# Tuning a minibinder against the copper chaperone PCu(A)C

The target was the copper chaperone PCu(A)C from Flavobacterium.

Target sequence: MKQAVLFLSFLCMSCNCAKNQVNNSIVKKTSSSSCPNDGKCTTNLIENKSLNIKTDATGAIYYELTDNSKTSIIKFEYNKTVDTTFQDNSYREEVLFEIPNQFDEINLKDDKLELVKMIFGKHCFCKGQAGIFTIIKGKLNLKKKEKTTSFNLEFEILNIDHKIKKISGTIK

Starting binder sequence: NEEEFRELQDDLLFLYRMLLQLMRELGMSPEEIEADLAEWKRIASGGPSPEVARRIREFIEIVRRMVQEYARLRQQ

In silico complex, binder last:
């Protein structure tokens, strides 16, 4: 008991954060309806990765990215601008989905969104609302033309309040 | 009482989930944190005790601070 608590605290103090972010294309344009005014939104293409959705021993969904030369990940992220000197006010939402590296057009709706492993993450000090959820209600339109990838997504997570309901982006 | 003890357990579980998510995004191994959580679940399954409840409250503050620190690191 004491050793477990001390071990956790000791681990935190000795942590060196590993760099795990690869340089990615940045979306140059987004619609104004895709980002609330109180924060910042980004869209990244994480090349040559698969999205692996897992469940931990507590029953919570999480994800991992693994190398795959045939697929890539689109990651949209909304970060609310907060005063970091104040307590537990951080707020972040994310959407991830997996796309093949070679395609012309993909249109998916509702339960078919699982074909691209679409997930939503809400991260905040908001017990009962935070977590990672599979997206099973929405509509994705995804196109690739001359190395430019564009997409439009509308979605909803039942019984979870979330700020992002529509996202769109262009990745060159 | 049992209800208050259950609320403490839920609060600790929630904070552990937040910590684990942040650690994964930072490329850190969650293995030791997952083991710690499993140990706390075993200890708490023996039922409420004033001493166990006090230790859970202390640990809640530790994990909350770690969550805040790792959230700050993620944004850099």
């Amino acid at each position: 008991m004491k050793q477990a608590v001390l071990f956790l605290s000791f681990l935190c103090m000795s942590c060196n954060c590993a760099k795990n972010q690869v340089n990615n294309s940045i979306v140059k344009k987004t619609s104004s309806s895709s980002c609330p005014n109180d924060g910042k939104c980004t869209t990244n293409l994480i090349e040559n990765k698969s999205l692996n959705i897992k469940t931990d021993a507590t029953g919570a969904i999480y994800y991992e990215l693994t190398d795959n030369s045939k697929t890539s990940i689109i990651k949209f992220e909304y970060n609310k601008t907060v005063d970091t000197t104040f307590q537990d006010n951080s707020y972040r939402e994310e959407v991830l989905f997996e796309i093949p590296n070679q395609f012309d057009e993909i249109n998916l709706k509702d339960d078919k969104l699982e074909l691209v492993k679409m997930i939503f993450g809400k991260h905040c000090f908001c017990k009962g609302q935070a977590g990672i959820f599979t997206i099973i209600k929405g509509k994705l339109n995804l196109k690739k033309k001359e190395k430019t990838t564009s997409f439009n997504l509308e979605f909803e997570i039942l019984n979870i309040d979330h700020k992002i309901k529509k996202i769109s982006g262009t990745i060159k | 009482n049992e209800e208050e003890f259950r609320e403490l357990q839920d609060d600790l579980l929630f904070l552990y989930r937040m910590l684990l998510q942040l650690m994964r995004e930072l490329g850190m191994s969650p293995e030791e944190i997952e083991a710690d959580l499993a140990e706390w679940k075993r200890i708490a399954s023996g039922g409420p005790s004033p001493e166990v409840a006090r230790r859970i409250r202390e640990f809640i503050e530790i994990v909350r601070r770690m969550v805040q620190e790792y959230a700050r690191l993620r944004q850099q």

All structures and binding outcomes here are computer predictions, and none was measured at the bench.

## 1. Arg24 to Glu

Changing binder Arg24 to Glu sharply decreased predicted affinity. The arginine had rested against target Tyr62, whereas the mutant could not be placed reliably on the target. With target Asp56 and Glu64 nearby, a negative charge probably suited this patch poorly. The starting design remained the incumbent.

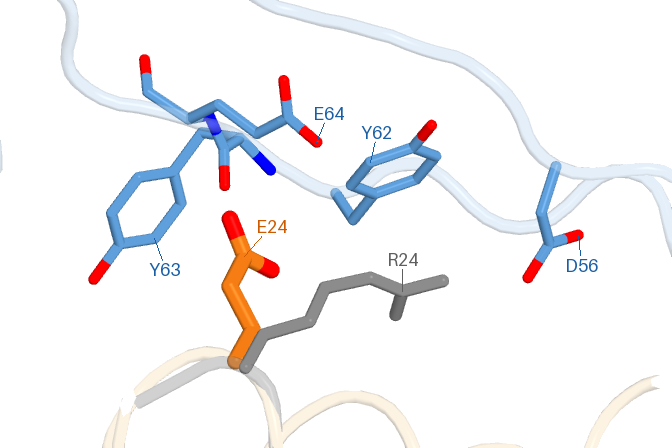
Arg24 to Glu overlaid on the earlier pose, with the old side chain gray, the new one orange, and target Asp56, Tyr62, Tyr63 and Glu64 blue. These views use one predicted model apiece and draw its polar contacts as dashes; only those that persist from model to model count as bonds in the text.

## 2. Leu37 to Phe

Replacing binder Leu37 with Phe left predicted binding essentially unchanged. Leucine, in helix 2, had only grazed target Thr58. The ring packed against that residue, as did binder Tyr16, but the added contact brought no evident benefit and the replacement was dropped.

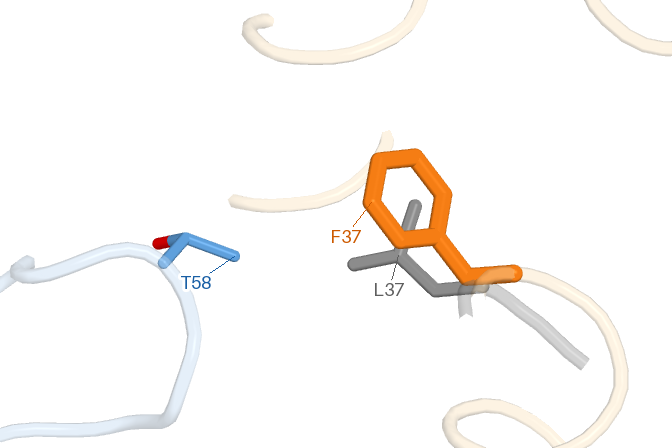
Leu37 to Phe beside target Thr58.

## 3. Leu15 to Pro and Leu26 to Arg

Together, Leu15 to Pro and Leu26 to Arg in the binder's first helix were expected to hurt. Leu15 had leaned on target Phe125 and Leu26 had brushed target Cys17, but the mutant had no dependable binding mode and was discarded. Proline lacks the backbone NH that a helix needs, making it a plausible culprit, although neither replacement was tried alone.

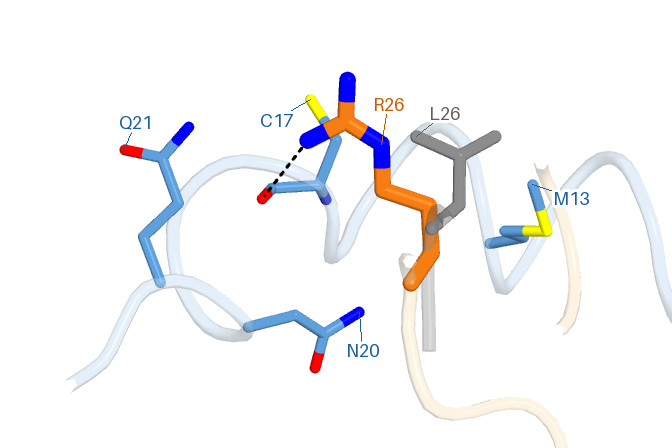
Leu26 to Arg with target Met13, Cys17, Asn20 and Gln21.

## 4. Leu26 to Asp

Binder Leu26 to Asp was predicted to be harmless but no improvement, so the incumbent stayed. The faint contact with target Cys17 vanished and the binder shifted, losing salt bridges from its Arg64 to target Asp88 and from its Arg74 to target Glu77. Arg74 also moved away from the like-charged target Arg92. Either those bridges mattered little or the relieved repulsion offset their loss.

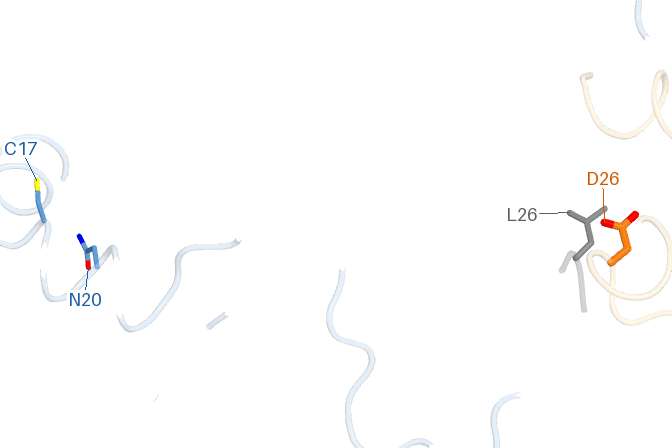
Leu26 to Asp with target Cys17 and Asn20.

## 5. Arg55 to Val

With binder Arg55 changed to Val, predicted affinity held about level. This helix 3 arginine had only skimmed target Lys2, and valine made no consistent contact, suggesting a peripheral position. Binder Leu37 settled against target Thr58, but the mutant was not kept.

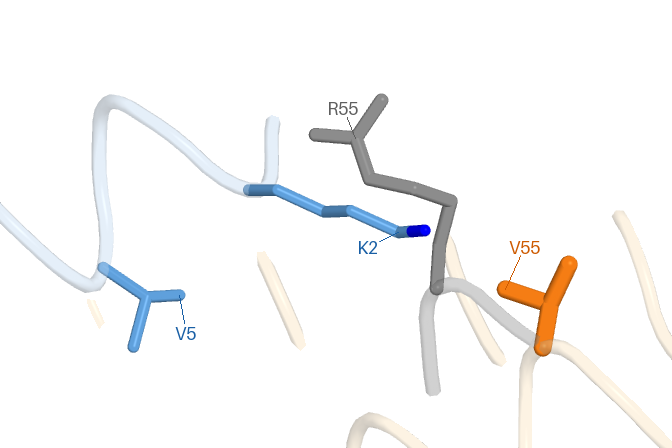
Arg55 to Val with target Lys2 and Val5.

## 6. Glu25 to Phe

Binder Glu25 to Phe was predicted to be very harmful and was rejected. The helix 1 glutamate had formed a salt bridge with target Arg92, despite lying near the acidic target residues Glu77 and Glu94. With phenylalanine, no convincing complex emerged. The likely causes were the lost charge pair, a bulky ring in a polar spot, or both.

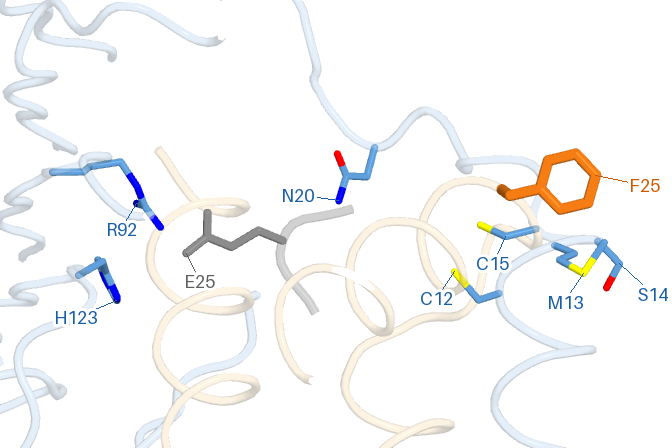
Glu25 to Phe overlaid on the earlier pose, with target residues including Cys15, Arg92 and His123.

## 7. Met66 to Trp and Gln68 to Lys

Pairing Met66 to Trp with Gln68 to Lys in binder helix 3 made no appreciable difference to predicted binding. In a shifted pose, Trp66 just reached target Met13, where methionine had lacked a stable partner. Lys68 packed against target Gln87, replacing glutamine's glancing contacts with target Gln87, Asp88 and Phe125. Neither replacement was carried forward.

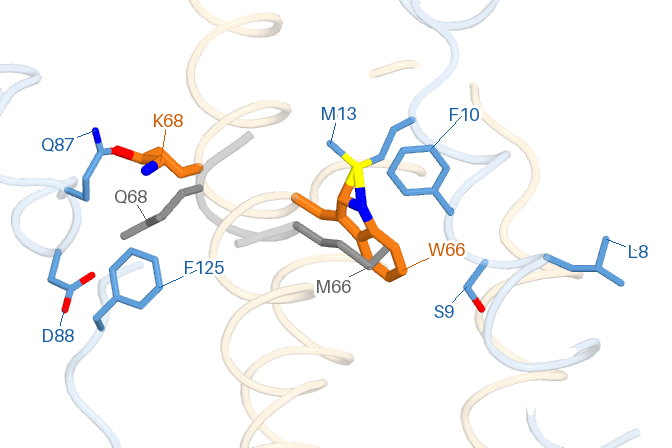
Met66 to Trp and Gln68 to Lys, with target residues including Met13, Gln87, Asp88 and Phe125.

## 8. Asp11 to Thr and Lys41 to Ile

The binder mutant combining Asp11 to Thr and Lys41 to Ile had reduced predicted binding and was set aside. Asp11 had made a salt bridge with target Lys127, while Lys41 had scarcely met target Ala57. The mutant's placement was uncertain. Losing the bridge seemed the likelier cause, though the two effects could not be separated.

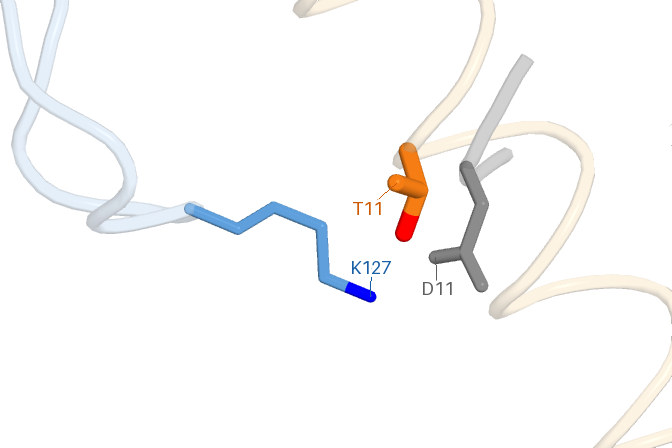
Asp11 to Thr with target Lys127.

## 9. Arg64 to Phe

Binder Arg64 to Phe was expected to enhance affinity, and this mutant became the incumbent. The helix 3 arginine had packed against target Asp88 and formed a salt bridge with it. Phenylalanine instead met target Phe125, and the binder moved, bringing its Ile33 against target Phe10. Covering an aromatic surface may have been worth more than a charge pair that had to compete with water.

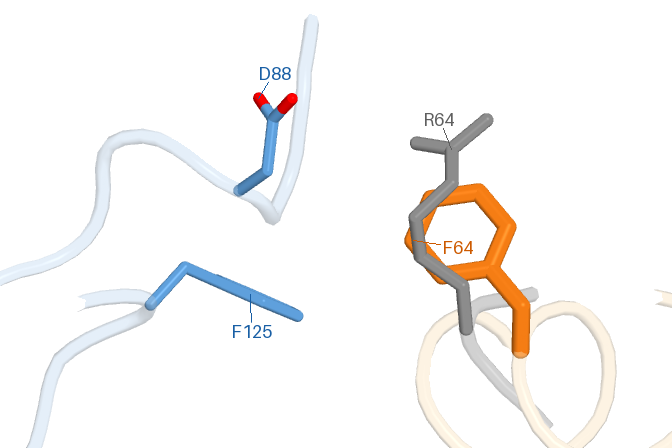
Arg64 to Phe with target Asp88 and Phe125.

## 10. Arg24 to Leu and Leu26 to Ile

When binder Arg24 became Leu and Leu26 became Ile, predicted affinity fell steeply, so the incumbent stood. Arg24 had been bridging to target Asp56 while lying against target Tyr62, and Leu26 had lightly touched target residues Cys17 through Asn20. The mutant found no trustworthy pose. Since position 26 had tolerated Asp, and both mutants lacking Arg24 fared badly, the missing arginine was the stronger suspect.

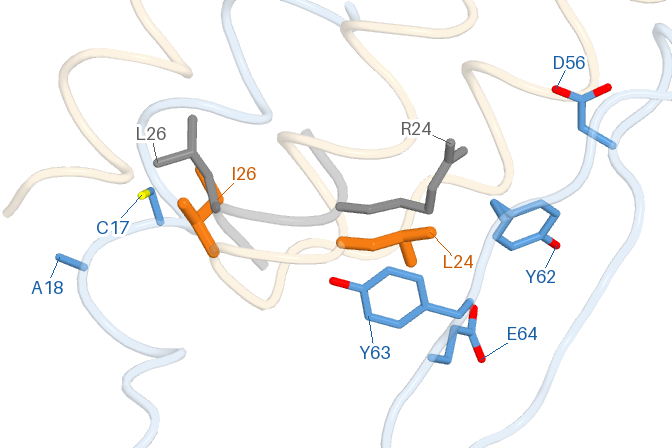
Arg24 to Leu and Leu26 to Ile, with target residues including Cys17, Ala18, Asp56 and Tyr62.

## 11. Leu37 to Ala

Changing binder Leu37 to Ala greatly increased predicted affinity, giving a new incumbent. Leucine had by now been packing against target Ala57, whereas alanine only grazed target Thr58. Binder Arg24 and Glu34 both gained packing against target Asp56, although Glu34 brought a like charge close. Perhaps the small side chain let the helices settle closer to this target segment, which neither Leu nor Phe had allowed.

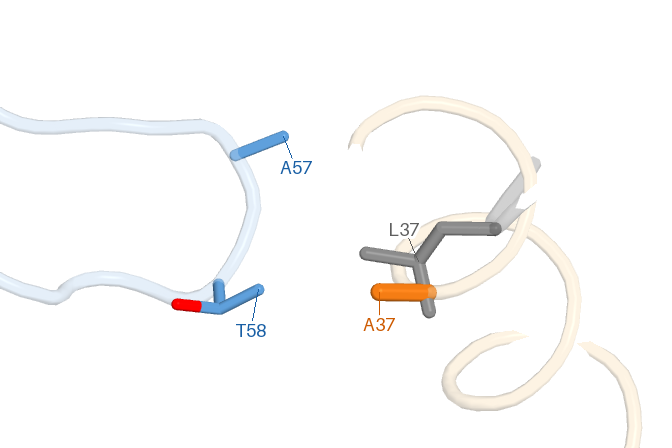
Leu37 to Ala with target Ala57 and Thr58.

## 12. Asp36 to Gly

Binder Asp36 to Gly was expected to reduce affinity and was not adopted. Marginal contacts with target Gln3 and Leu6 gave way to one with target Phe7. As the pose changed, binder Glu32 hydrogen-bonded to target Ser14, and binder Glu39 and Trp40 met target Phe7 and Thr58, respectively. Binder Glu34, however, left target Asp56 and lost its hydrogen bond to the backbone of target Ala57. These mixed changes offered no clear explanation, though glycine may have loosened helix 2.

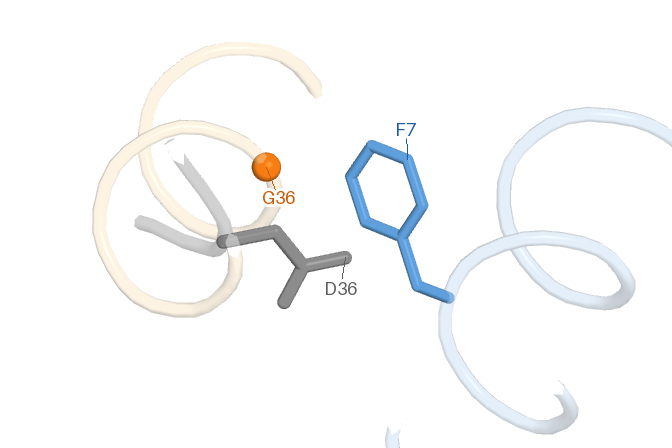
Asp36 to Gly near target Phe7, with the old binder overlaid on the new pose.

## 13. Met18 to Gln and Glu32 to Ala

Met18 to Gln and Glu32 to Ala jointly improved predicted binding, and both entered the incumbent. Binder Gln18 kept methionine's packing against target Phe125 and added a hydrogen bond to the backbone of target Cys124. Ala32 gave up glutamate's slight contact with target Ser9. In the adjusted pose, binder Leu15 gained contact with target Phe125 as binder Val67 lost it, and binder Glu34 lost its bond to target Ala57. Glutamine's ability to both pack and hydrogen-bond was an appealing explanation, but no mutant isolated it.

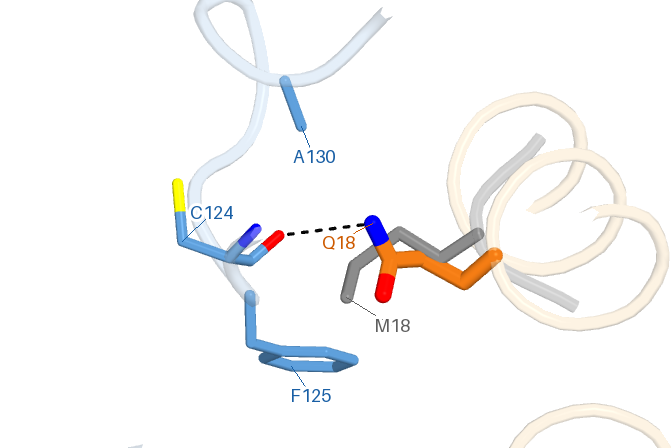
Met18 to Gln with target Cys124, Phe125 and Ala130.

## 14. Gln75 to Ala

Binder Gln75 to Ala was predicted to be neutral and was left out. A tenuous contact with target Gln87 disappeared and the pose moved, suggesting that this side chain near the binder's C-terminus contributed little.

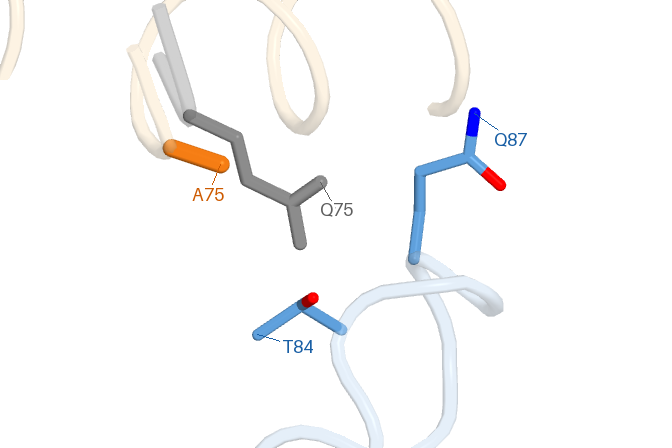
Gln75 to Ala with target Thr84 and Gln87.

## 15. Asp36 to Glu and Trp40 to Tyr

Asp36 to Glu plus Trp40 to Tyr in binder helix 2 was predicted to be helpful, and both were kept. Neither old residue had a persistent partner in the incumbent. Tyr40 now packed against target Thr58, and Glu36 brushed target Ala4. The binder repositioned so that its Lys41 met target Ala57, while its Arg24 and Glu34 stopped packing against target Asp56. A better fit and less repulsion between Glu34 and Asp56 may both have contributed, but the credit belonged to the pair.

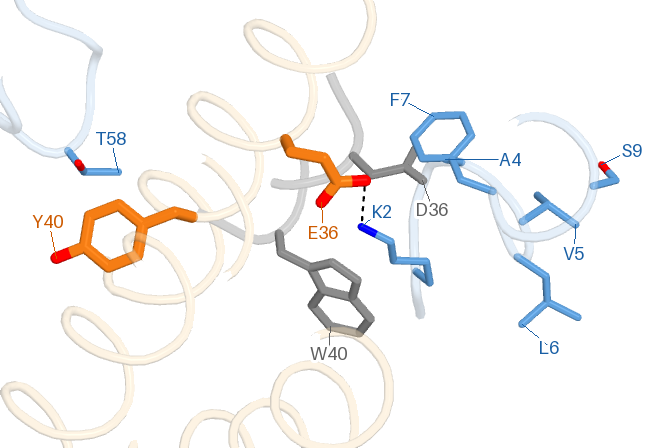
Asp36 to Glu and Trp40 to Tyr, with target residues including Ala4, Phe7 and Thr58.

## What the predictions favored

Mutant 15 was the best design overall, with a confidently modelled interface and far higher predicted affinity than the start. It carried Met18 to Gln, Glu32 to Ala, Asp36 to Glu, Leu37 to Ala, Trp40 to Tyr and Arg64 to Phe.

Final binder sequence: NEEEFRELQDDLLFLYRQLLQLMRELGMSPEAIEAEAAEYKRIASGGPSPEVARRIREFIEIVFRMVQEYARLRQQ

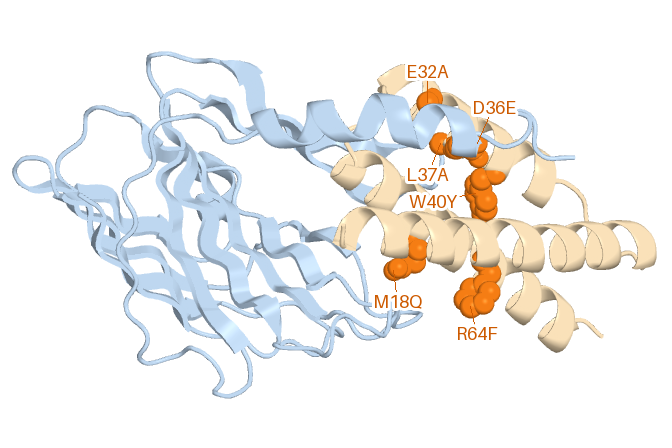
The final complex, with the target pale blue, the binder pale orange, and side chains that differ from the start as orange spheres.

The predictions favored a binder whose first helix carried most of the interface, with complementary charges: Arg24 for target Asp56, Glu25 for target Arg92 and, less certainly, Asp11 for target Lys127. Around target Phe125, they favored aromatic and aliphatic packing from binder Phe14, Leu15 and Phe64, with Gln18 reaching the adjacent backbone.

At target Ala57 and Thr58, the preferred arrangement had a small residue at binder position 37, with Tyr40 and Lys41 packing alongside. Binder Leu13 and Arg17 also engaged target Thr58, and binder Gln21 met target His123, though these three, like Phe14, were never varied.

The predictions argued against an acidic or hydrophobic replacement for binder Arg24, a bulky ring at position 25, glycine at 36 and probably proline within helix 1. Changes at the lightly engaged binder positions 55, 66, 68 and 75 brought no predicted gain.